Scientist: A tryptophan lies among the greasy side chains of this site, on a baseplate wedge subunit from Caudoviricetes, the tailed phages. The target sequence is: MIFTSFLPIEYAGHPTADIFHNFKMYVDQASKDLILRDYMIEGSDRPELVSWKLYNDSQYYWVLLMLNAIYDPYHGWIKSQEAVHQSSEYRYKETGGVYHTAYHINDRGKRYYNLYEDDRFPGHWYDKSDHAKEFLQYKGTLVPVSIIEDELNKNEQKRIIKIIAPGDINSFISSLRRIIGSIK

The starting design, a 69-residue minibinder, is: GGKDLFALFEALMRMQMIHFYGDYEDDDEFDDALDNYYDDAMDYFDEEGISDEAKEKLKEFKDLLKDYR

Here is the predicted structure of the unmutated complex.
Amino acid sequence: MIFTSFLPIEYAGHPTADIFHNFKMYVDQASKDLILRDYMIEGSDRPELVSWKLYNDSQYYWVLLMLNAIYDPYHGWIKSQEAVHQSSEYRYKETGGVYHTAYHINDRGKRYYNLYEDDRFPGHWYDKSDHAKEFLQYKGTLVPVSIIEDELNKNEQKRIIKIIAPGDINSFISSLRRIIGSIK
Amino acid sequence: GGKDLFALFEALMRMQMIHFYGDYEDDDEFDDALDNYYDDAMDYFDEEGISDEAKEKLKEFKDLLKDYR
């Protein structure tokens, strides 16, 4: 009766058993004595292709997902630039589209939100609600970052994942099967 | 036991991949792809002696994915 001990969770807007989170706990236990490696995903390689490149076997894609706590690979795994653009256009179609400014950044990468520049005095930035320009929020150069640029940057943050070293995969799988085999 | 958990987990992960990464012309094509995999997974579950509890959870997830898509 091991599945009756799993608490329901919402999956894609629907209640379901939290099998994935519970399985991740066993994955973490099986990997705790291993030194995980960083891996840079090439292009928009799907999890199965990354598994094939690492382990000569596509079946270990779920190891990659679980090690990185990716329970929804559509949102958690790196996409192509085209897929990011399409999903972003769908999500922002009701709010003016993907080319609107998401925020501005300064030369140190600090983000500033909801600002506009005074046309008469370049480099003077006010909150968009400050129509009278009473409260200067920033003085200097800020560079706009569009919604699509921000979405593409967030997608690139998914490029580096944790992996089991190729030489350790068989030992990891054996340990995981032993741990799972001990569950009553 | 543990064999049931592992077999169910692998099947659920594969169904999730079918759901999110498939390229389907319509809902019938998705339903067919999911049903075909489900049948193959149930055959495997029968061969390996996987419990009825695990089989029921797999069917529940298949039905959930059809409703979501």
């Amino acid at each position: 009766m091991i599945f009756t001990s799993f608490l329901p969770i919402e999956y894609a807007g629907h209640p379901t058993a939290d099998i994935f989170h519970n399985f991740k706990m066993y994955v973490d236990q099986a990997s705790k004595d291993l030194i995980l490696r960083d891996y840079m995903i090439e292009g928009s390689d799907r999890p199965e292709l990354v598994s094939w490149k690492l382990y000569n076997d596509s079946q270990y894609y779920w190891v990659l997902l679980m090690l990185n706590a990716i329970y929804d690979p559509y949102h958690g795994w790196i996409k192509s630039q085209e897929a990011v653009h399409q999903s972003s256009e769908y999500r922002y179609k009701e709010t003016g589209g993907v080319y609107h400014t998401a925020y501005h950044i300064n030369d140190r990468g600090k983000r500033y939100y909801n600002l506009y520049e005074d046309d008469r005095f370049p480099g003077h930035w006010y909150d968009k609600s400050d129509h009278a320009k009473e409260f200067l929020q920033y003085k200097g150069t800020l560079v706009p970052v569009s919604i699509i640029e921000d979405e593409l940057n967030k997608n690139e943050q998914k490029r580096i994942i944790k992996i089991i070293a190729p030489g350790d995969i068989n030992s990891f799988i054996s340990s995981l099967r032993r741990i799972i085999g001990s569950i009553k | 036991g543990g064999k049931d958990l592992f077999a169910l987990f692998e099947a659920l992960m594969r169904m999730q991949m079918i759901h999110f990464y498939g390229d389907y012309e319509d809902d019938d094509e998705f339903d067919d792809a999911l049903d075909n995999y489900y049948d193959d997974a149930m055959d495997y579950f029968d061969e390996e002696g996987i419990s009825d509890e695990a089989k029921e959870k797999l069917k529940e997830f298949k039905d959930l994915l059809k409703d979501y898509r």

Colleague: That is target Trp62. The binder's first helix covers it and nearby Phe20 and Phe23, while the third helix reaches target Tyr11. All the structures and binding changes here are computer predictions, not measurements.

Scientist: If binder Tyr68 to Asn were adopted, would it be worth keeping?

Colleague: Yes, predicted binding improves, so it is carried forward. Tyr68, in the third helix, has no stable contact, and Asn only grazes target Phe6. Binder Phe20 also picks up target Pro73, but these small changes don't clearly explain the gain.

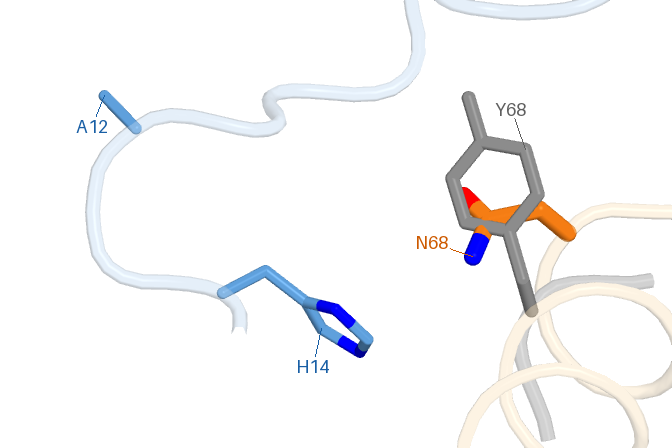
Binder Tyr68 to Asn near target Ala12 and His14, with the old side chain gray, the new one orange and target residues blue. The close-ups each come from a single predicted structure, whose polar contacts are dashed; only those that persist from model to model count as bonds in the text.

Scientist: What is your verdict on binder Phe61 to Gln: help, hindrance or neither?

Colleague: A large predicted hindrance. This third-helix ring rests on target Tyr11 and Thr16, whereas Gln just brushes Ile9 and Thr16. The binder shifts, and its Gln16 loses a hydrogen bond to target Tyr11. A flexible, polar side chain probably supports this patch poorly.

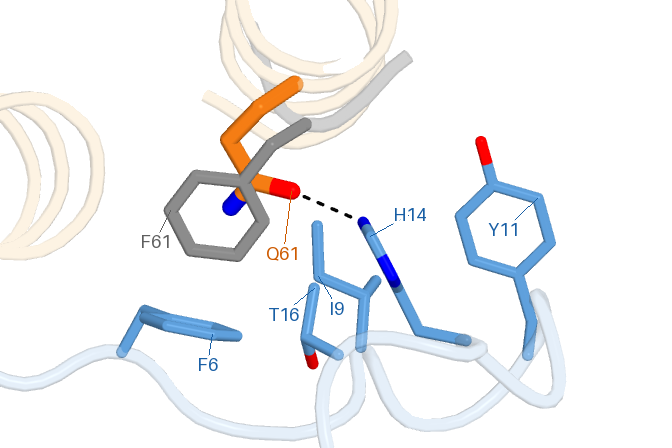
Binder Phe61 to Gln, with target Ile9, Tyr11 and Thr16.

Scientist: If we swap binder Met13 to Glu, does it hold on any differently?

Colleague: Yes, it is predicted to lose much of its hold. From the first helix, Met13 nestles among target Phe20, Tyr61, Trp62, Leu65 and Met66. With Glu, no reliable bound arrangement emerges, probably because burying a charge in that oily pocket is costly.

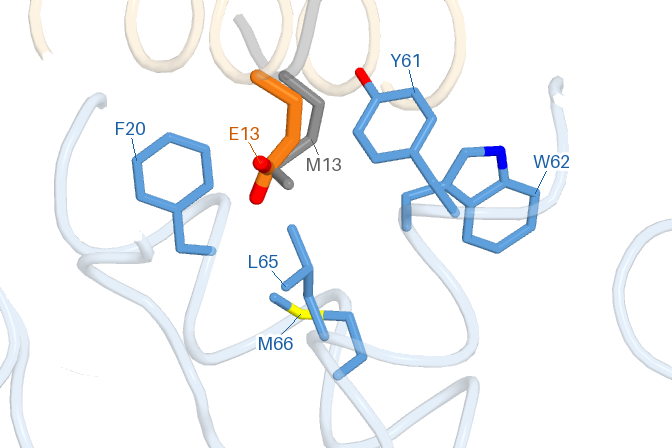
Binder Met13 to Glu, with target Phe20, Tyr61, Trp62, Leu65 and Met66.

Scientist: What affinity change is expected for binder Phe61 to Asn with Leu65 to Ala?

Colleague: A large decrease. The model cannot place this binder with confidence. The pair removes the ring lying on target Tyr11 and Thr16 and trims a third-helix leucine that skims target Ile9. Lost nonpolar surface may be the cause, though the blame can't be divided.

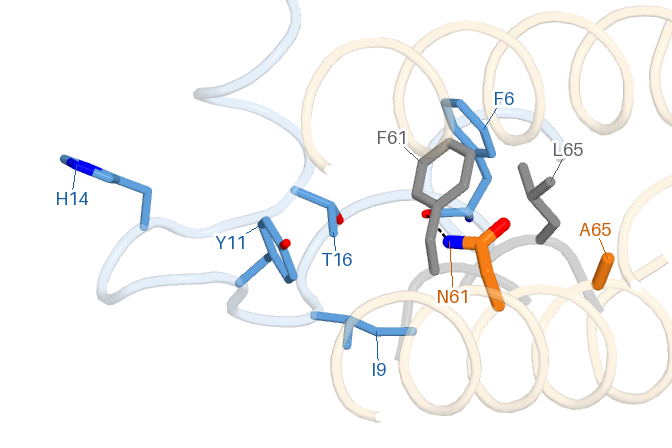
Binder Phe61 to Asn and Leu65 to Ala, with target Ile9, Tyr11 and Thr16.

Scientist: What is the net effect of binder Leu64 to Phe on the best design so far?

Colleague: A net gain in predicted binding, and it stays. Leu64, in the third helix, reaches only target His14, while Phe adds Ile9 and Tyr11. The broader ring seems to bridge more of that target loop.

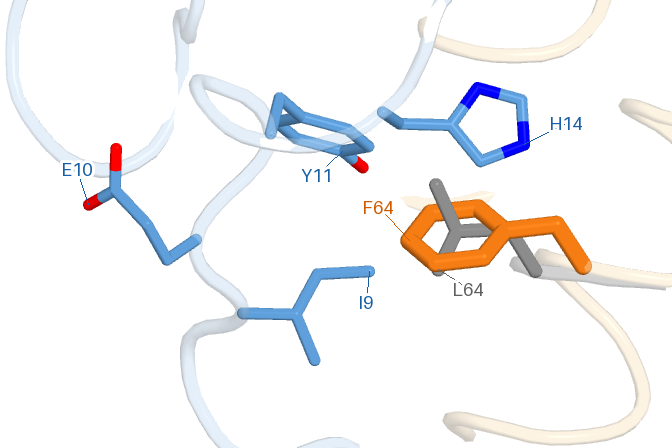
Binder Leu64 to Phe, with target Ile9, Tyr11 and His14.

Scientist: Would binder Gln16 to Ala be worth keeping?

Colleague: No, predicted binding declines. Gln16, in the first helix, lies against target Tyr11 and Pro73 and hydrogen-bonds to the backbone of Tyr71. Ala keeps none of that, and binder Met13 loses target Trp62 and Met66. The site appears to reward the amide's reach and polarity.

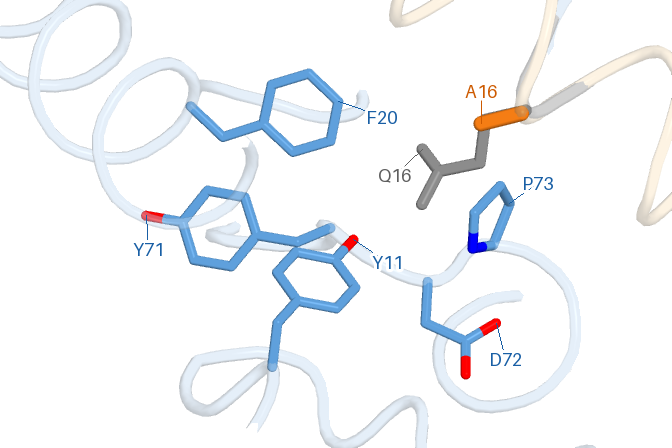
Binder Gln16 to Ala, with target Tyr11, Tyr71 and Pro73.

Scientist: Is binder Phe61 to Ile a help, a hindrance or neither?

Colleague: A large hindrance in the prediction. Where Phe covers target Tyr11 and Thr16, Ile leaves the whole docking uncertain. It is nonpolar too, so shape presumably matters as well as greasiness.

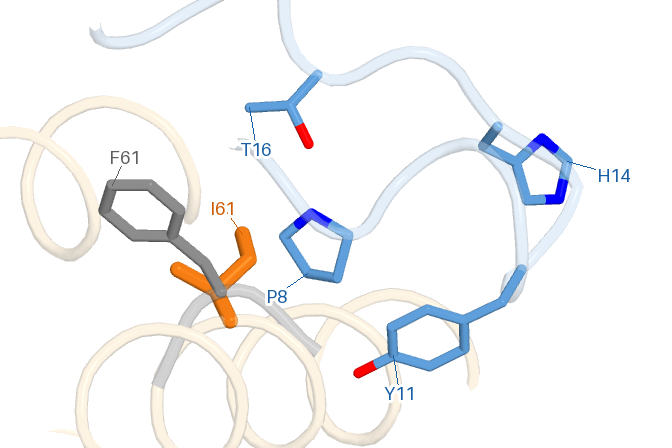
Binder Phe61 to Ile, with target Tyr11, His14 and Thr16.

Scientist: Does binder Phe64 to Trp change its hold?

Colleague: Yes, the modelled hold weakens. Trp keeps target His14 but gives up Ile9 and Tyr11, and binder Phe61 loses target Tyr11 too. The double ring may be too bulky to settle where Phe does.

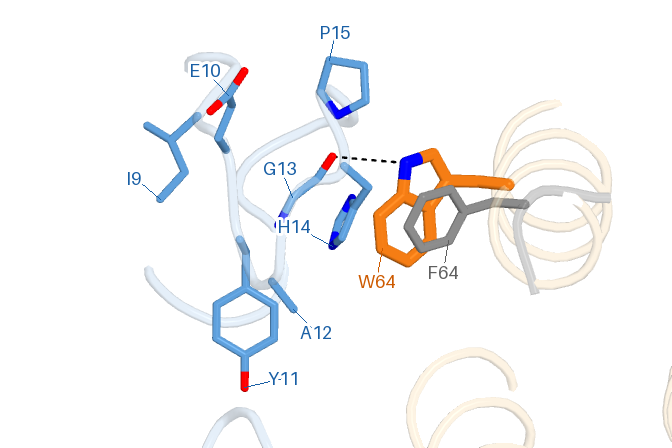
Binder Phe64 to Trp, with target Ile9, Tyr11 and His14.

Scientist: What is the expected affinity change for binder Phe64 to Tyr?

Colleague: A large decrease. The binder repositions, and the ring leaves target Ile9, Tyr11 and His14 for Leu7 and Pro8. Binder Phe61 also comes off target Thr16. Perhaps the original spot has no room or partner for the added hydroxyl.

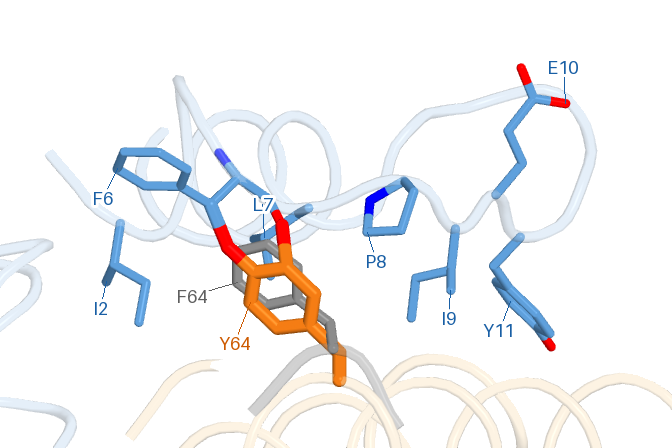
Binder Phe64 to Tyr, with target Leu7, Pro8, Ile9 and Tyr11.

Scientist: What is the net effect of binder Leu12 to Thr with Leu65 to Ile?

Colleague: A predicted net loss. In the first helix, Leu12 spans target Thr16, Ile19 and Phe20, but Thr keeps only Phe20. Ile65 merely skims target Ile9 and Tyr11, where Leu sits against Tyr11. Binder Met13 again loses target Trp62 and Met66. Packing seems looser, and either substitution could be responsible.

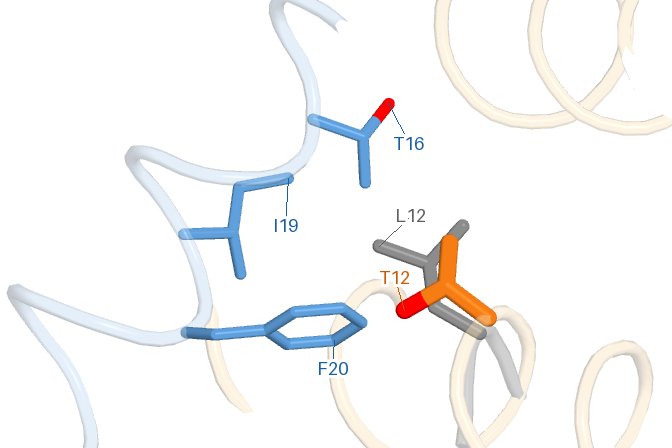
Binder Leu12 to Thr, with target Thr16, Ile19 and Phe20.

Scientist: Would binder Met17 to Ser with Phe61 to Leu be worth adopting?

Colleague: No, predicted binding falls sharply. Met17, in the first helix, normally covers target Pro47 and Tyr61, while binder Phe61 covers target Tyr11 and Thr16. With both shortened, no dependable complex emerges. Other replacements at binder position 61 do as badly alone, so this says little about Ser17.

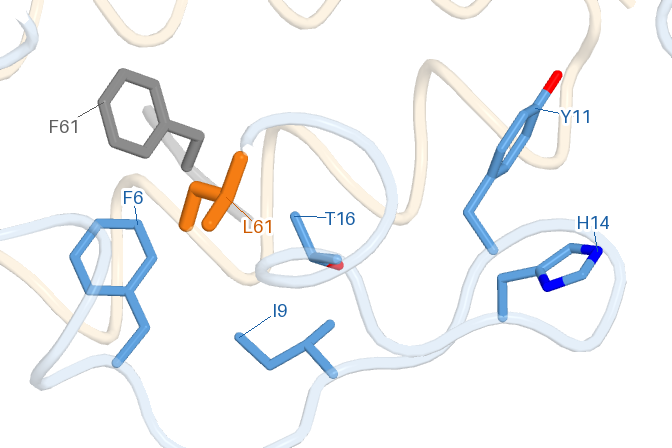
Binder Phe61 to Leu, with target Tyr11, His14 and Thr16.

Scientist: What is your verdict on binder Phe6 to Trp with Asp28 to Glu?

Colleague: A predicted help, and both are carried forward. In the first helix, Trp6 meets the same target residues as Phe: Phe23, Trp62, Leu176, Arg177 and Ile180. Position 28, in the second helix, has no lasting contact either way. The larger ring may fill its pocket better, but this round doesn't isolate it, and some contacts elsewhere disappear, including binder Met13 with target Met66.

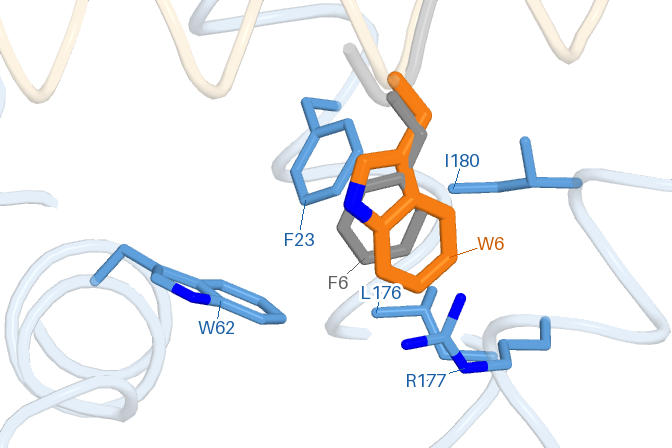
Binder Phe6 to Trp, with target Phe23, Trp62, Leu176, Arg177 and Ile180.

Scientist: If we swap binder Glu47 to Lys, does it hold on any differently?

Colleague: Not really; the prediction is about the same, so Glu stays. Neither side chain at this second-helix position engages the target steadily, which may be why reversing the charge matters so little.

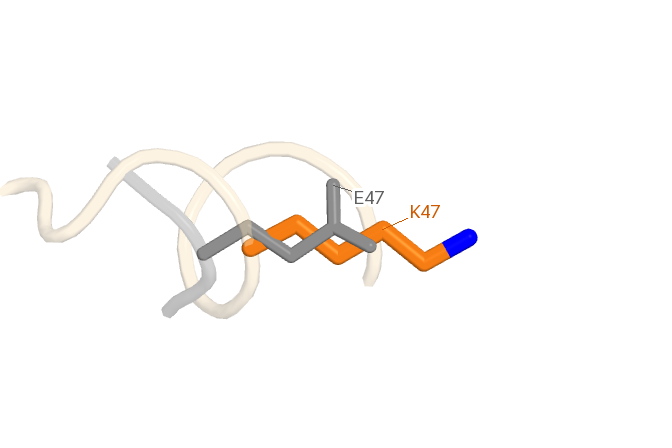
Binder Glu47 to Lys, with no target residue close enough to be drawn.

Scientist: What affinity change is expected for binder Phe20 to Thr with Phe61 to Pro?

Colleague: None to speak of, and the pair is not kept. Thr20, in the first helix, retains target Pro73 and Tyr74 but loses Thr4, Tyr11 and Asp72. Pro61 trades target Tyr11 and His14 for Pro15, keeping Thr16. Binder Glu60 and Phe64 also reach target Pro15, perhaps offsetting those losses and Gln16's lost hydrogen bond to target Tyr71. So an aromatic ring at binder position 61 isn't indispensable, at least in this combination.

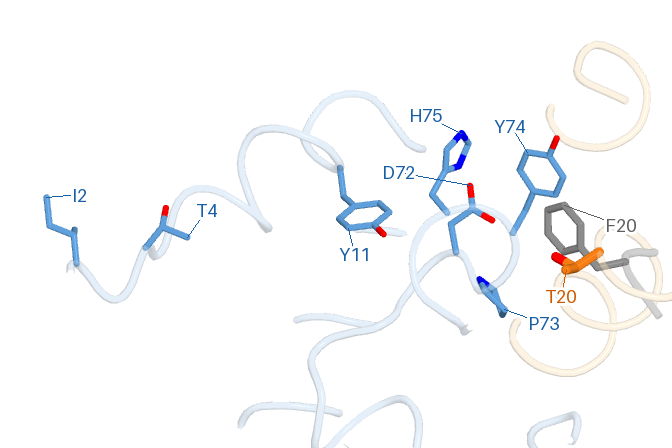
Binder Phe20 to Thr, with target Thr4, Tyr11, Asp72, Pro73 and Tyr74.

Scientist: What is the net effect of binder His19 to Phe?

Colleague: A predicted net gain, and it joins the best design so far. This first-helix position moves from target Thr4 to Ile9. Binder Phe20 and Phe64 gain target Ile9 too, though some packing against target Tyr11 goes. A nonpolar cluster around that isoleucine plausibly suits Phe better than the more polar His.

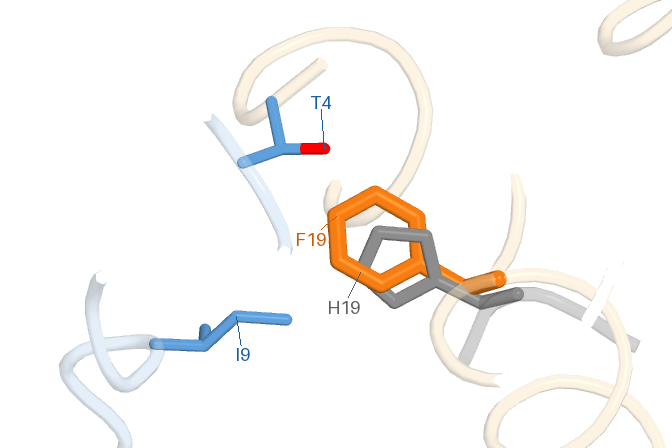
Binder His19 to Phe, with target Thr4 and Ile9.

Scientist: Would binder Phe20 to Tyr with Glu56 to Gln be worth keeping?

Colleague: Not especially; predicted binding barely changes. Tyr20 keeps the contacts with target Ile9 and Asp72 through His75, and adds a hydrogen bond to Asp72. Position 56, in the third helix, stays clear of the target. The new bond may only repay the cost of taking those polar groups out of water.

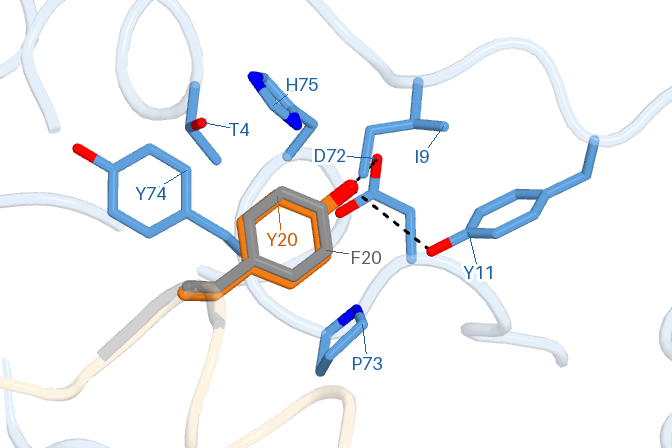
Binder Phe20 to Tyr, with target Ile9, Asp72, Pro73, Tyr74 and His75.

Scientist: Which design comes out best overall?

Colleague: The one carrying Phe6 to Trp, His19 to Phe, Asp28 to Glu, Leu64 to Phe and Tyr68 to Asn. It is predicted to bind far better than the start, with a confidently modelled interface. Its sequence is: GGKDLWALFEALMRMQMIFFYGDYEDDEEFDDALDNYYDDAMDYFDEEGISDEAKEKLKEFKDFLKDNR

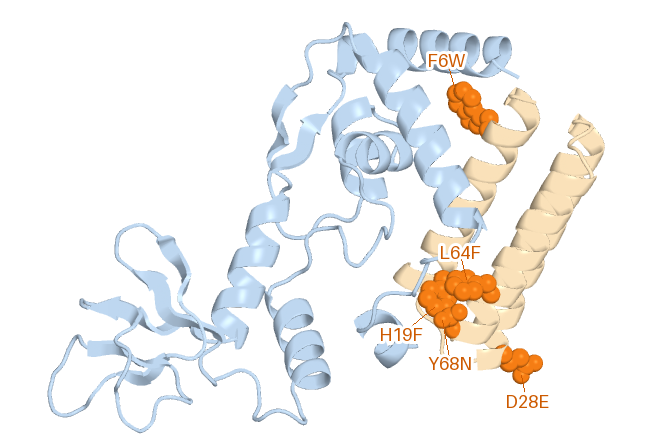
The whole final complex, with the target pale blue, the binder pale orange and side chains that differ from the start as orange spheres.

Scientist: What does this target want from a binder?

Colleague: The predictions favor a nonpolar first-helix face over target Phe20, Phe23 and Trp62, with a large aromatic at binder position 6, Leu at 12 and Met at 13. Binder Gln16 supplies hydrogen bonds to target Tyr11 and Tyr71. Binder Phe9, Tyr21 and Arg14, which forms a salt bridge with target Glu48, also contribute contacts, though no round varies them.

Along the target loop from Ile9 to His14, the predictions favor Phe at binder positions 19, 61 and 64. Binder position 20 appears more tolerant, and Asn is preferred to Tyr at 68.

On the binder, they argue against a charge at 13, Ala at 16, and Trp or Tyr at 64. Replacing Phe61 is risky too: only Pro, paired with Thr20, breaks even.